# Designing a nanobody against a LuxR family regulator

The target is a LuxR family transcriptional regulator from Filimonas, possibly a single domain of it: MEKALRKQLIEEAKNKKSVMGVLSLKNTLTGKQYIEGSLNTDALVNRIRFSLKNGLLKNEALQKDWQELGESCFVFEVVHIVKRDEKLYTNYSKEIQKATTAVIAQQIISNGLLYNEL

The starting nanobody, numbered sequentially like the target, is: EVQLVESGGGLVQAGESLRLSCAASGSIYNAKYVGWYRQPPGKQREGVAAIIKGIEAFYAESVKGRFAISKANAKNTVYLQMNSLRPEDTAVYYCKVNKDKKEYWGQGTQVTVSS

The two are predicted to dock like this:
């Protein structure tokens, strides 16, 4: 964990721009997903992975499945990218919230399984 | 505990309209989402429309512009207005409510659209 985390932080520091958008953490055995939007999806991945590895994630169902099935059964993926505009900071948080809601709605419509406690 | 009872299905001709109702036995004001699903003959159940708390209604591409979901909290009822019906809309339609971290389903109502 410490070496992988340290390496990931070094890679993030080398990258001057972070990807904004909507992250999915998918249980590959069940297809069940956790969806969260972020201004910095790399940092969100790190925070979620750290919380899961230490038993600290507030989402109890996701934490339980991670502990029972193991990290190798889960995949992090950015499923929607919100592009930066030259008009820096005009409702990026709101735009990300809208995109996150749309991804969750699409899962609900497709009868997809969600860890999200709506 | 919430019980859901769908009604309003039936046999109609292509191009006509139907309104489905889903009466809930308890309050749906605090539901995290409500939705309509359908199971066409010989196919898996698919989503049609949903209202997620705090956002606008969301629709499957195949029904956008033709179907409208609504929720009447005072009546504890979810509606699906179905306009410009097509034979491929033929299915058993189910209401779903997600409340208090539980999902509730109705028994379904048959909609048959003849050409």
């Amino acid at each position: 964990m410490e070496k992988a985390l340290r390496k990931q932080l070094i890679e993030e520091a080398k990258n001057k721009k972070s990807v904004m958008g909507v992250l999915s953490l998918k249980n590959t055995l069940t297809g069940k997903q956790y969806i969260e939007g972020s201004l910095n999806t790399d940092a969100l991945v790190n925070r979620i992975r750290f919380s899961l590895k230490n038993g600290l994630l507030k989402n109890e169902a996701l934490q339980k499945d991670w502990q029972e099935l193991g990290e190798s059964c889960f995949v992090f993926e950015v499923v929607h990218i919100v592009k930066r505009d030259e008009k820096l900071y005009t409702n990026y948080s709101k735009e990300i919230q809208k995109a996150t809601t749309a991804v969750i709605a699409q899962q609900i419509i497709s009868n997809g399984l969600l860890y999200n406690e709506l | 505990e919430v019980q859901l009872v769908e009604s309003g299905g039936g046999l109609v001709q292509a191009g006509e309209s139907l309104r489905l109702s889903c009466a809930a036995s308890g309050s749906i004001y605090n539901a995290k989402y409500v939705g309509w699903y359908r199971q066409p003959p010989g196919k898996q159940r698919e989503g049609v429309a949903a209202i997620i708390k705090g956002i606008e209604a969301f629709y499957a591409e195949s029904v956008k512009g033709r179907f409208a979901i609504s929720k009447a909290n005072a009546k504890n009822t979810v509606y699906l207005q179905m306009n410009s019906l097509r034979p491929e809309d033929t299915a058993v339609y189910y209401c779903k409510v997600n409340k208090d971290k539980k999902e509730y389903w109705g028994q379904g109502t048959q909609v048959t659209v003849s050409s």

All structures and binding effects here are predicted by computation, not measured in experiments.

## CDR2 and the target helix

What happens when the nanobody's isoleucine 52 is changed to tyrosine and asparagine 98 to tyrosine? The pair is predicted to stabilize the complex. In CDR2, Ile52 rests on the target's helical Ala105 and Ile108, while the larger Tyr52 also reaches Thr101, Ile104 and the terminal Leu118. In CDR3, Asn98 has no lasting contact, but Tyr98 lies against target Leu118. The binder's Ile55 leaves target Thr101. Both rings plausibly bury more nonpolar surface, though their contributions cannot be separated. This variant becomes the parent, the design that trials build on until one improves on it.

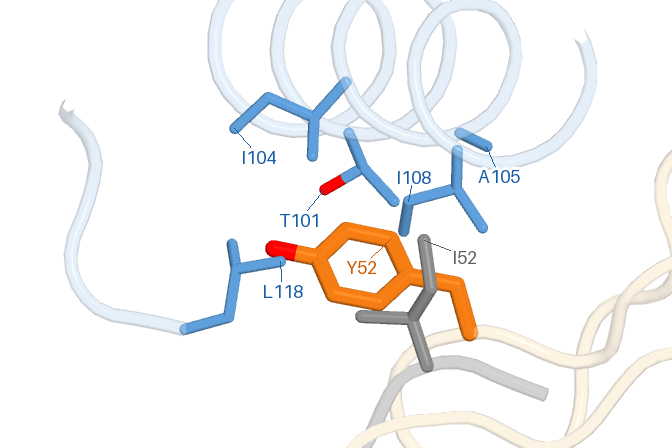
Isoleucine 52 to tyrosine near target Thr101, Ile104, Ala105, Ile108 and Leu118, with the old side chain gray, the new one orange and the target blue. In every panel, a dashed line is a polar contact in that particular model; some don't hold up in repeat predictions, and the text doesn't count them.

How does the parent respond to changing tyrosine 33 to aspartate and tyrosine 52 to phenylalanine? This is predicted to be very harmful, and no reliable binding arrangement emerges. In the parent, Tyr33 of CDR1 covers target Ile108 and Leu118, a greasy surface that would poorly suit a charged aspartate. Phenylalanine removes only the hydroxyl of Tyr52, so Asp33 is the likelier culprit, though neither is tested alone.

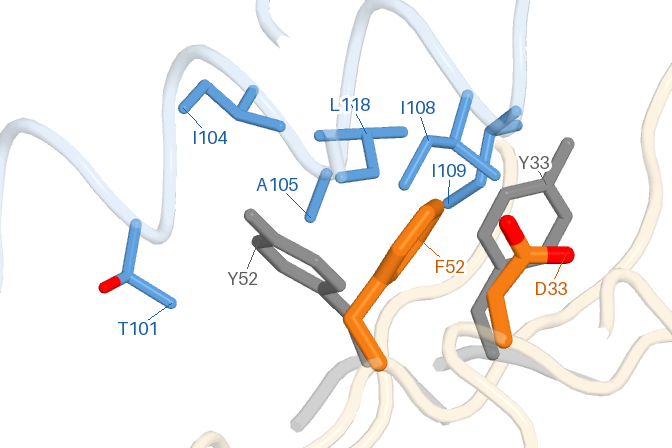
Tyrosine 52 to phenylalanine and tyrosine 33 to aspartate, overlaid on the parent's pose near target Ile104, Ile108 and Leu118.

What about tyrosine 52 to leucine with lysine 101 to arginine? The mutations are predicted to destabilize the complex, so the parent stays. Leu52 keeps only target Ile108 from the tyrosine's broad footprint. In CDR3, Arg101 forms a salt bridge with target Glu117, which the lysine only grazes. The binder's Lys32 also gains a hydrogen bond to the Leu118 backbone, and its Phe58 reaches target Thr101. These gains apparently fail to repay the lost helix coverage.

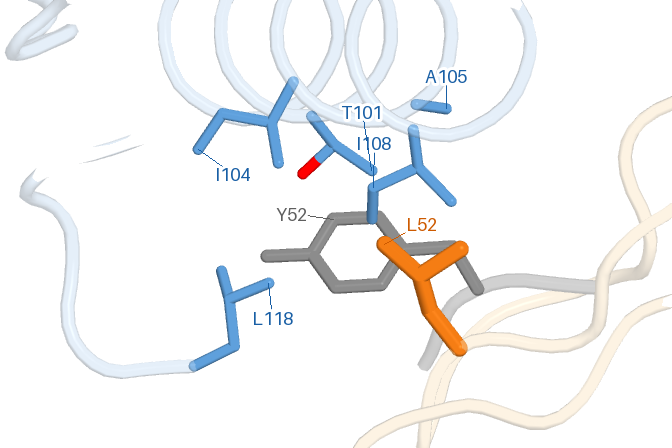
Tyrosine 52 to leucine beside target Thr101, Ile104, Ala105, Ile108 and Leu118.

## CDR1, CDR3 and the target's tail

What follows from changing lysine 32 to tryptophan and lysine 101 to histidine? Together they are predicted to be helpful, and both enter the new parent. Lys32 in CDR1 touches target Leu118, whereas Trp32 spreads its broad ring over Leu114, Asn116 and Glu117 in the target's C-terminal tail. His101 replaces a glancing contact with packing against Glu117 and Leu118, hydrogen bonding to the former through backbone and to the latter's main chain.

The neighbors adjust too. The binder's Tyr98 now meets Glu117, and Asp100 gains a backbone hydrogen bond to it despite their like charges. Tyr33 and Tyr52 let go of Leu118, and Tyr52 also leaves Ala105. A closer grip on the tail seems to outweigh those losses.

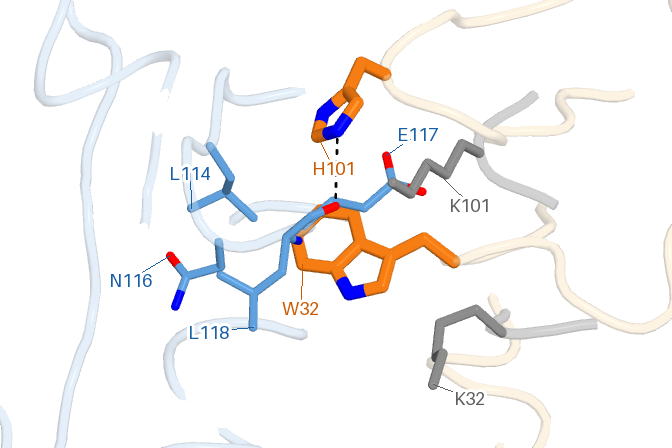
Lysine 32 to tryptophan and lysine 101 to histidine with target Leu114, Asn116, Glu117 and Leu118.

Suppose tryptophan 32 returns to lysine and aspartate 100 goes to serine: how does the design fare? The change is predicted to be harmful. Lys32 falls back on target Leu118, and Ser100 makes no stable contact. The binder's Tyr98 and His101 lose their hold on Glu117, while Tyr33 and Tyr52 recover their earlier contacts. Removing the like charge near Glu117 is evidently not enough to offset the loosened tail.

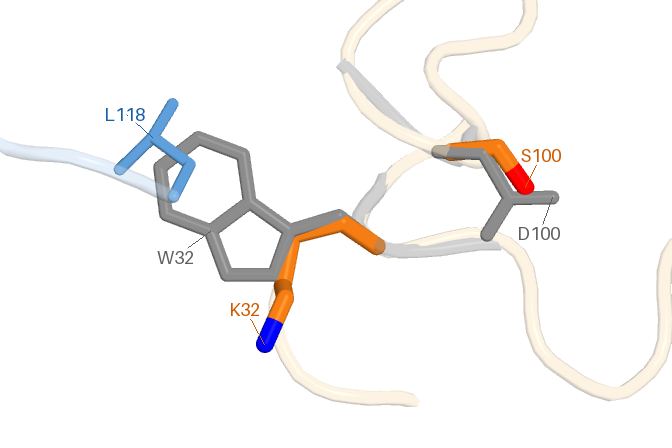
Tryptophan 32 to lysine and aspartate 100 to serine near target Leu118, with the old binder overlaid on the new pose.

What is the effect of tyrosine 59 to tryptophan with tyrosine 98 to asparagine? They are predicted to destabilize the complex severely, leaving no dependable pose. The parent's Tyr59, in CDR2, only brushes target Ile109, and Tyr98 leans on Glu117. Tryptophan may crowd the end of the helix, and asparagine offers the tail no ring. The starting design docks with Asn98, however, so that mutation is not a clear explanation by itself.

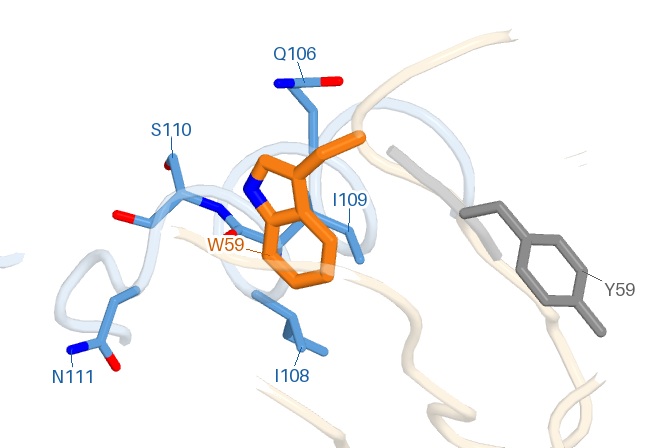
Tyrosine 59 to tryptophan, overlaid on the parent's pose near target Ile108, Ile109 and Asn111.

## Across the helix, Asn111 and the tail

What comes of tyrosine 52 to lysine and tyrosine 98 to aspartate? The pair is predicted to be strongly harmful, and the docking becomes uncertain. Lys52 would bring a charge to the largely nonpolar patch of target Thr101, Ile104 and Ile108. Asp98 would replace a ring resting on target Glu117 with a repelling carboxylate. Either mismatch could be responsible.

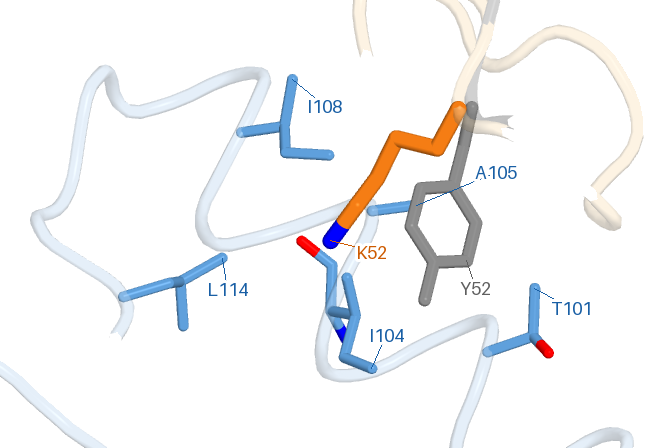
Tyrosine 52 to lysine, overlaid on the parent's pose near target Thr101, Ile104 and Ile108.

How do lysine 96 to arginine and aspartate 100 to phenylalanine affect the complex? They are predicted to destabilize it greatly, with no trustworthy structure to inspect. The parent's Lys96, in CDR3, donates a hydrogen bond to target Asn111. Arginine keeps the charge, but its wider tip may not fit, and a bulky Phe100 might disturb the loop's backbone bond to target Glu117.

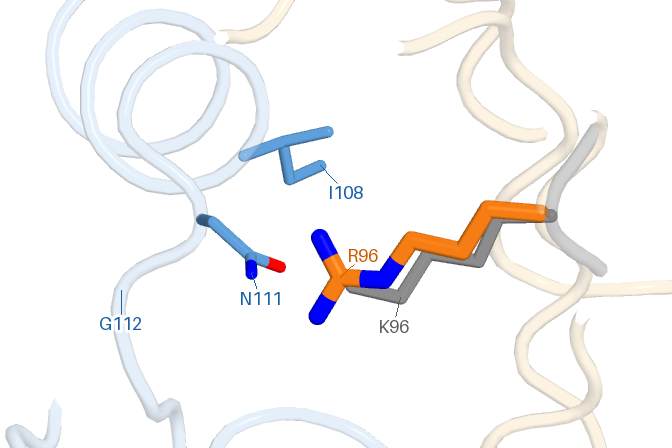
Lysine 96 to arginine, overlaid on the parent's pose near target Ile108, Asn111 and Gly112.

And if tryptophan 32 goes to lysine and tyrosine 52 to isoleucine? This return to the starting residues is predicted to be very harmful. Lys32 packs against target Leu118 and bonds to its backbone, but abandons the tryptophan's stretch of tail. Ile52 holds Ala105 and Ile108, missing Ile104 and leaving target Thr101 to the binder's Ile55. Tyr98 and Asp100 both lose Glu117 without being mutated, suggesting that Trp32 helps position the tail for CDR3.

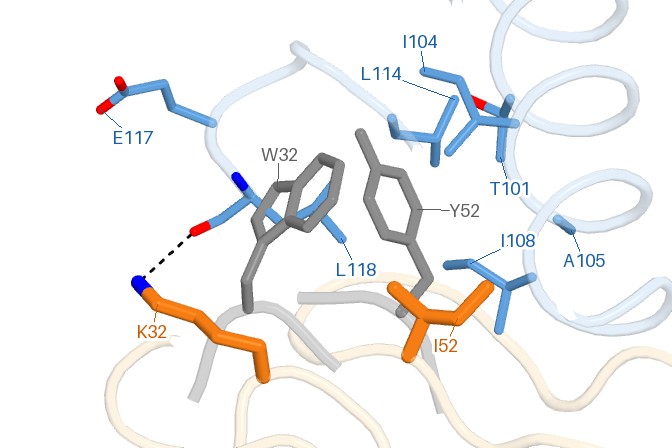
Tyrosine 52 to isoleucine and tryptophan 32 to lysine near target Ile104, Ile108, Leu114 and Leu118.

Where does tryptophan 32 to lysine lead when paired with tyrosine 52 to leucine? Again the mutations are predicted to destabilize the complex sharply. Lys32 touches only target Leu118, Leu52 covers Ala105 and Ile108, and the binder's Tyr98 and Asp100 come off Glu117. New contacts from Tyr33, Ile55 and Phe58, to target Leu118, Thr101 and Ala102 respectively, do not compensate. Leucine seems as poor a stand-in for the ring as isoleucine.

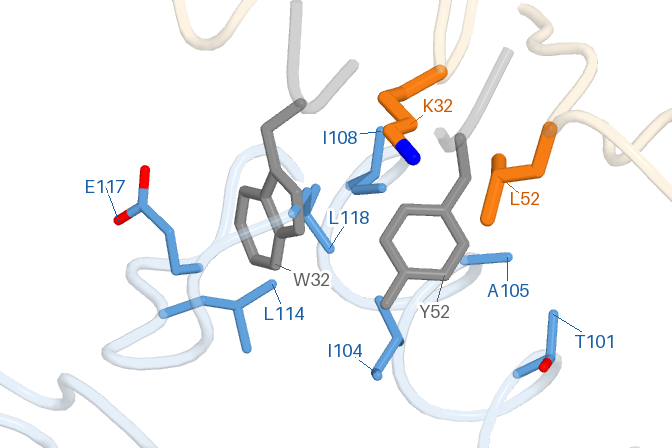
Tyrosine 52 to leucine and tryptophan 32 to lysine near target Ile104, Ile108, Leu114 and Leu118.

What does CDR3 make of lysine 99 to serine and histidine 101 to aspartate? The combination is predicted to be highly harmful, and no convincing pose is found. The parent's Lys99 merely skims target Glu117, while His101 fits against Glu117 and Leu118. Removing a positive charge and adding a negative one probably makes the loop a poor partner for this acidic tail.

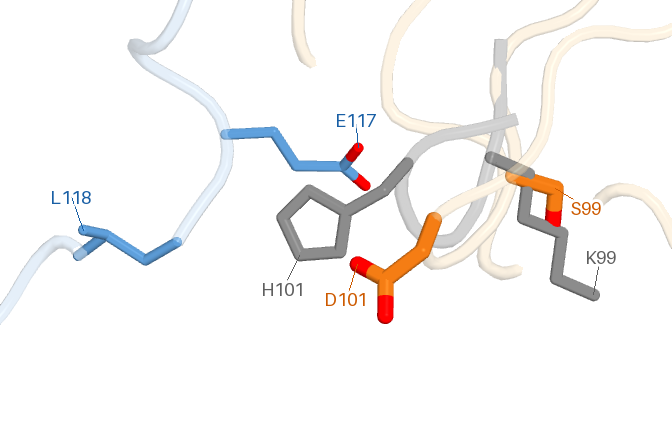
Histidine 101 to aspartate and lysine 99 to serine, overlaid on the parent's pose near target Glu117 and Leu118.

How does the design take tyrosine 52 to methionine and aspartate 100 to methionine? These are predicted to destabilize the complex heavily, and its geometry is left in doubt. A flexible Met52 may not match the flat ring across target Thr101, Ile104 and Ile108. Met100 puts a greasy chain at a position that bonds to target Glu117 through backbone. The blame cannot be divided between them.

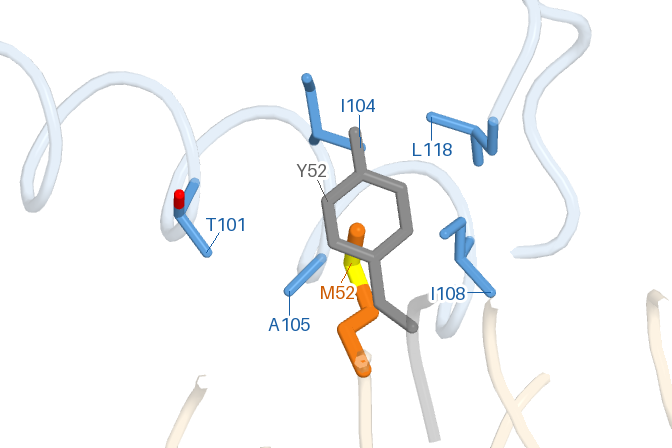
Tyrosine 52 to methionine beside target Thr101, Ile104, Ala105, Ile108 and Leu118.

What results from tryptophan 32 to histidine with lysine 96 to histidine? This trial is predicted to be very harmful, gives no credible pose and leaves the parent unchanged. His32 has less surface than tryptophan to lay over target Leu114, Asn116 and Glu117. His96 is shorter than lysine and may fall short of target Asn111.

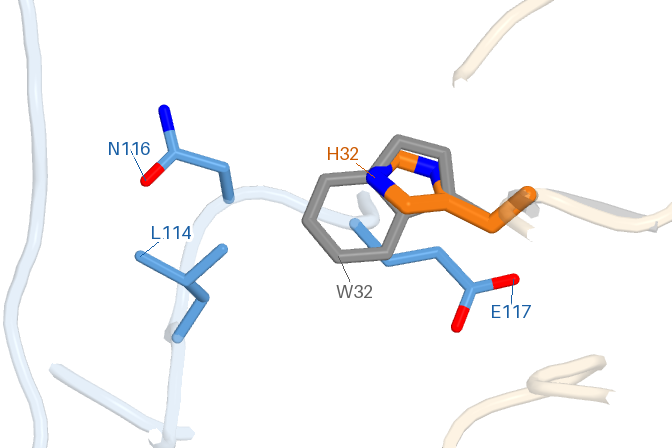
Tryptophan 32 to histidine, overlaid on the parent's pose near target Leu114, Asn116 and Glu117.

## The rim and core of the interface

What happens with tyrosine 29 to serine in CDR1 and isoleucine 55 to aspartate in CDR2? The pair is predicted to stabilize the complex and is carried into the new parent. Neither position touches the target consistently, before or after, so contacts do not explain the gain. Smaller, more polar side chains may simply suit these loops.

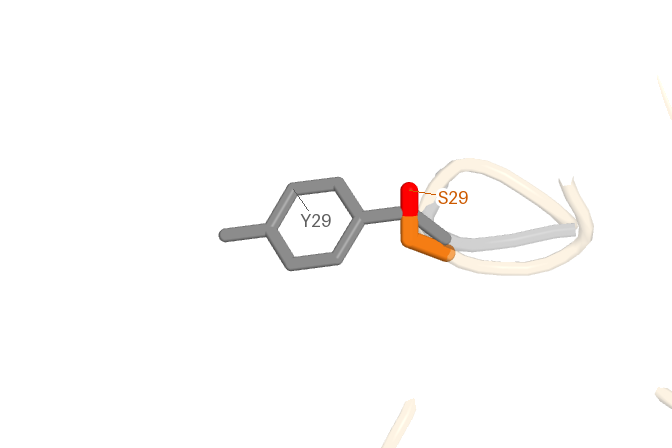
Tyrosine 29 to serine, with no target residue close enough to be drawn.

How about asparagine 30 to aspartate and aspartate 100 to asparagine? The swap is predicted to be harmless but brings no real gain, so it is not kept. Position 30 in CDR1 stays clear of the target. Asn100 preserves the backbone hydrogen bond to target Glu117 while removing the like charge, which suggests that the repulsion costs little.

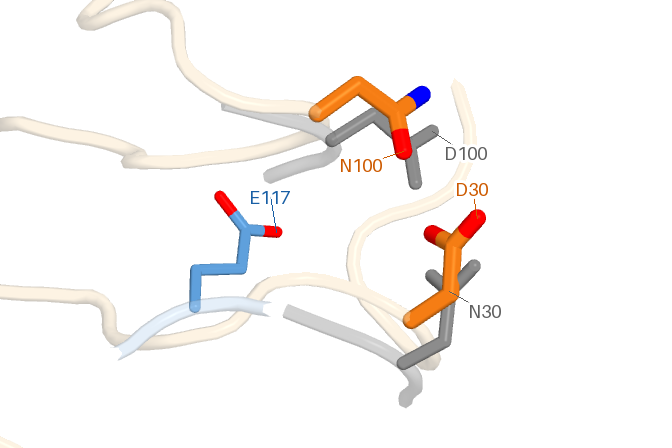
Aspartate 100 to asparagine and asparagine 30 to aspartate, with target Glu117.

In this parent, what do tryptophan 32 to lysine and tyrosine 52 to isoleucine do? As before, they are predicted to be strongly harmful. Lys32 retreats to target Leu118, Ile52 rests only on Ala105 and Ile108, and the binder's Tyr98 and Asp100 lose Glu117. Ser29 and Asp55 evidently cannot make up for the missing rings.

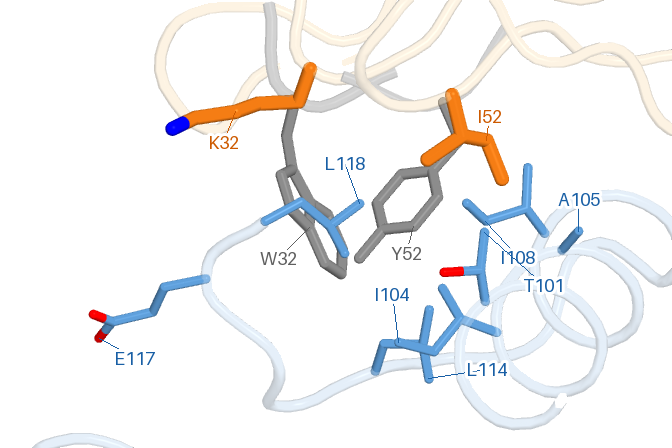
Tyrosine 52 to isoleucine and tryptophan 32 to lysine near target Thr101, Ile108, Glu117 and Leu118.

What follows from tyrosine 59 to histidine and tyrosine 98 to histidine? They are predicted to be harmless, about level with the parent, which stays. His59 gives up a faint touch on target Ile109. His98 trades packing on target Glu117 for a hydrogen bond to it, and the binder's Asp100 no longer sits close to that charge. Either ring appears to serve at position 98.

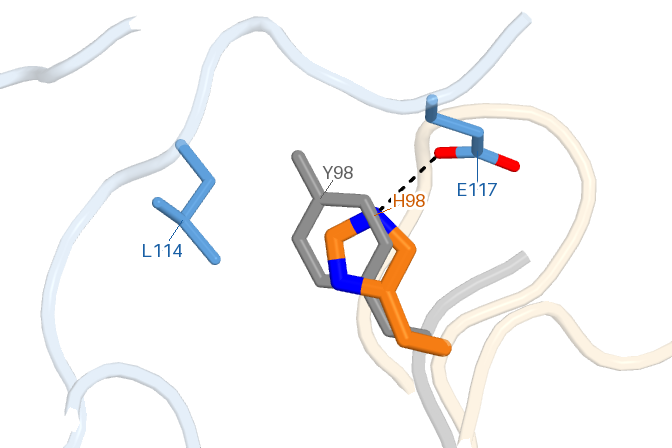
Tyrosine 98 to histidine beside target Leu114 and Glu117.

## What this target wants

The best design carries Ser29, Trp32, Tyr52, Asp55, Tyr98 and His101. Its modelled interface is confident, and these mutations together are predicted to stabilize the complex greatly relative to the start.

Its sequence is: EVQLVESGGGLVQAGESLRLSCAASGSISNAWYVGWYRQPPGKQREGVAAIYKGDEAFYAESVKGRFAISKANAKNTVYLQMNSLRPEDTAVYYCKVYKDHKEYWGQGTQVTVSS

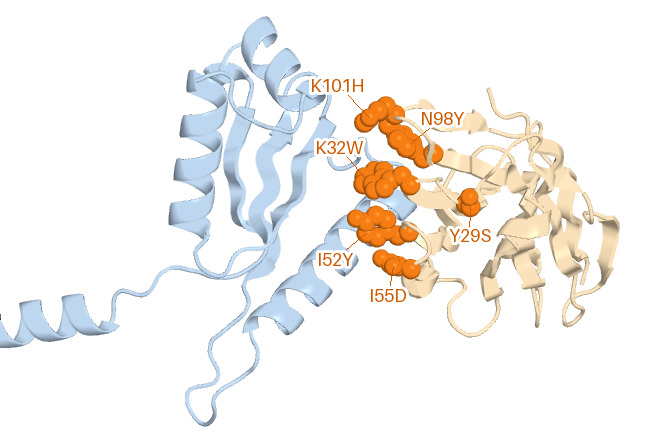
The whole final complex, with the target pale blue, the nanobody pale orange and the side chains that differ from the start as orange spheres.

On the target helix, the predictions favor aromatic cover: the binder's Tyr52 across Thr101, Ile104 and Ile108, Tyr33 on Ile108, and Phe58 on Thr101 and Ala105. Near the helix end, framework Tyr37 and Gly47 hydrogen bond to the backbone of target Ile108 and Ile109, respectively. Target Asn111 takes a hydrogen bond from Lys96 and packing from Tyr37 and Trp105.

On the tail, they favor a broad tryptophan at binder position 32, tyrosine or histidine at 98, aspartate or asparagine at 100, and histidine at 101, all gathered around target Glu117. Small polar residues at 29 and 55 are favored as a pair, for unclear reasons.

Because mutations come in pairs, the warnings are inferences. The predictions argue against charged or aliphatic replacements for Tyr52, aspartate at 33, 98 or 101, large greasy side chains at 100, shrinking Trp32 and replacing Lys96.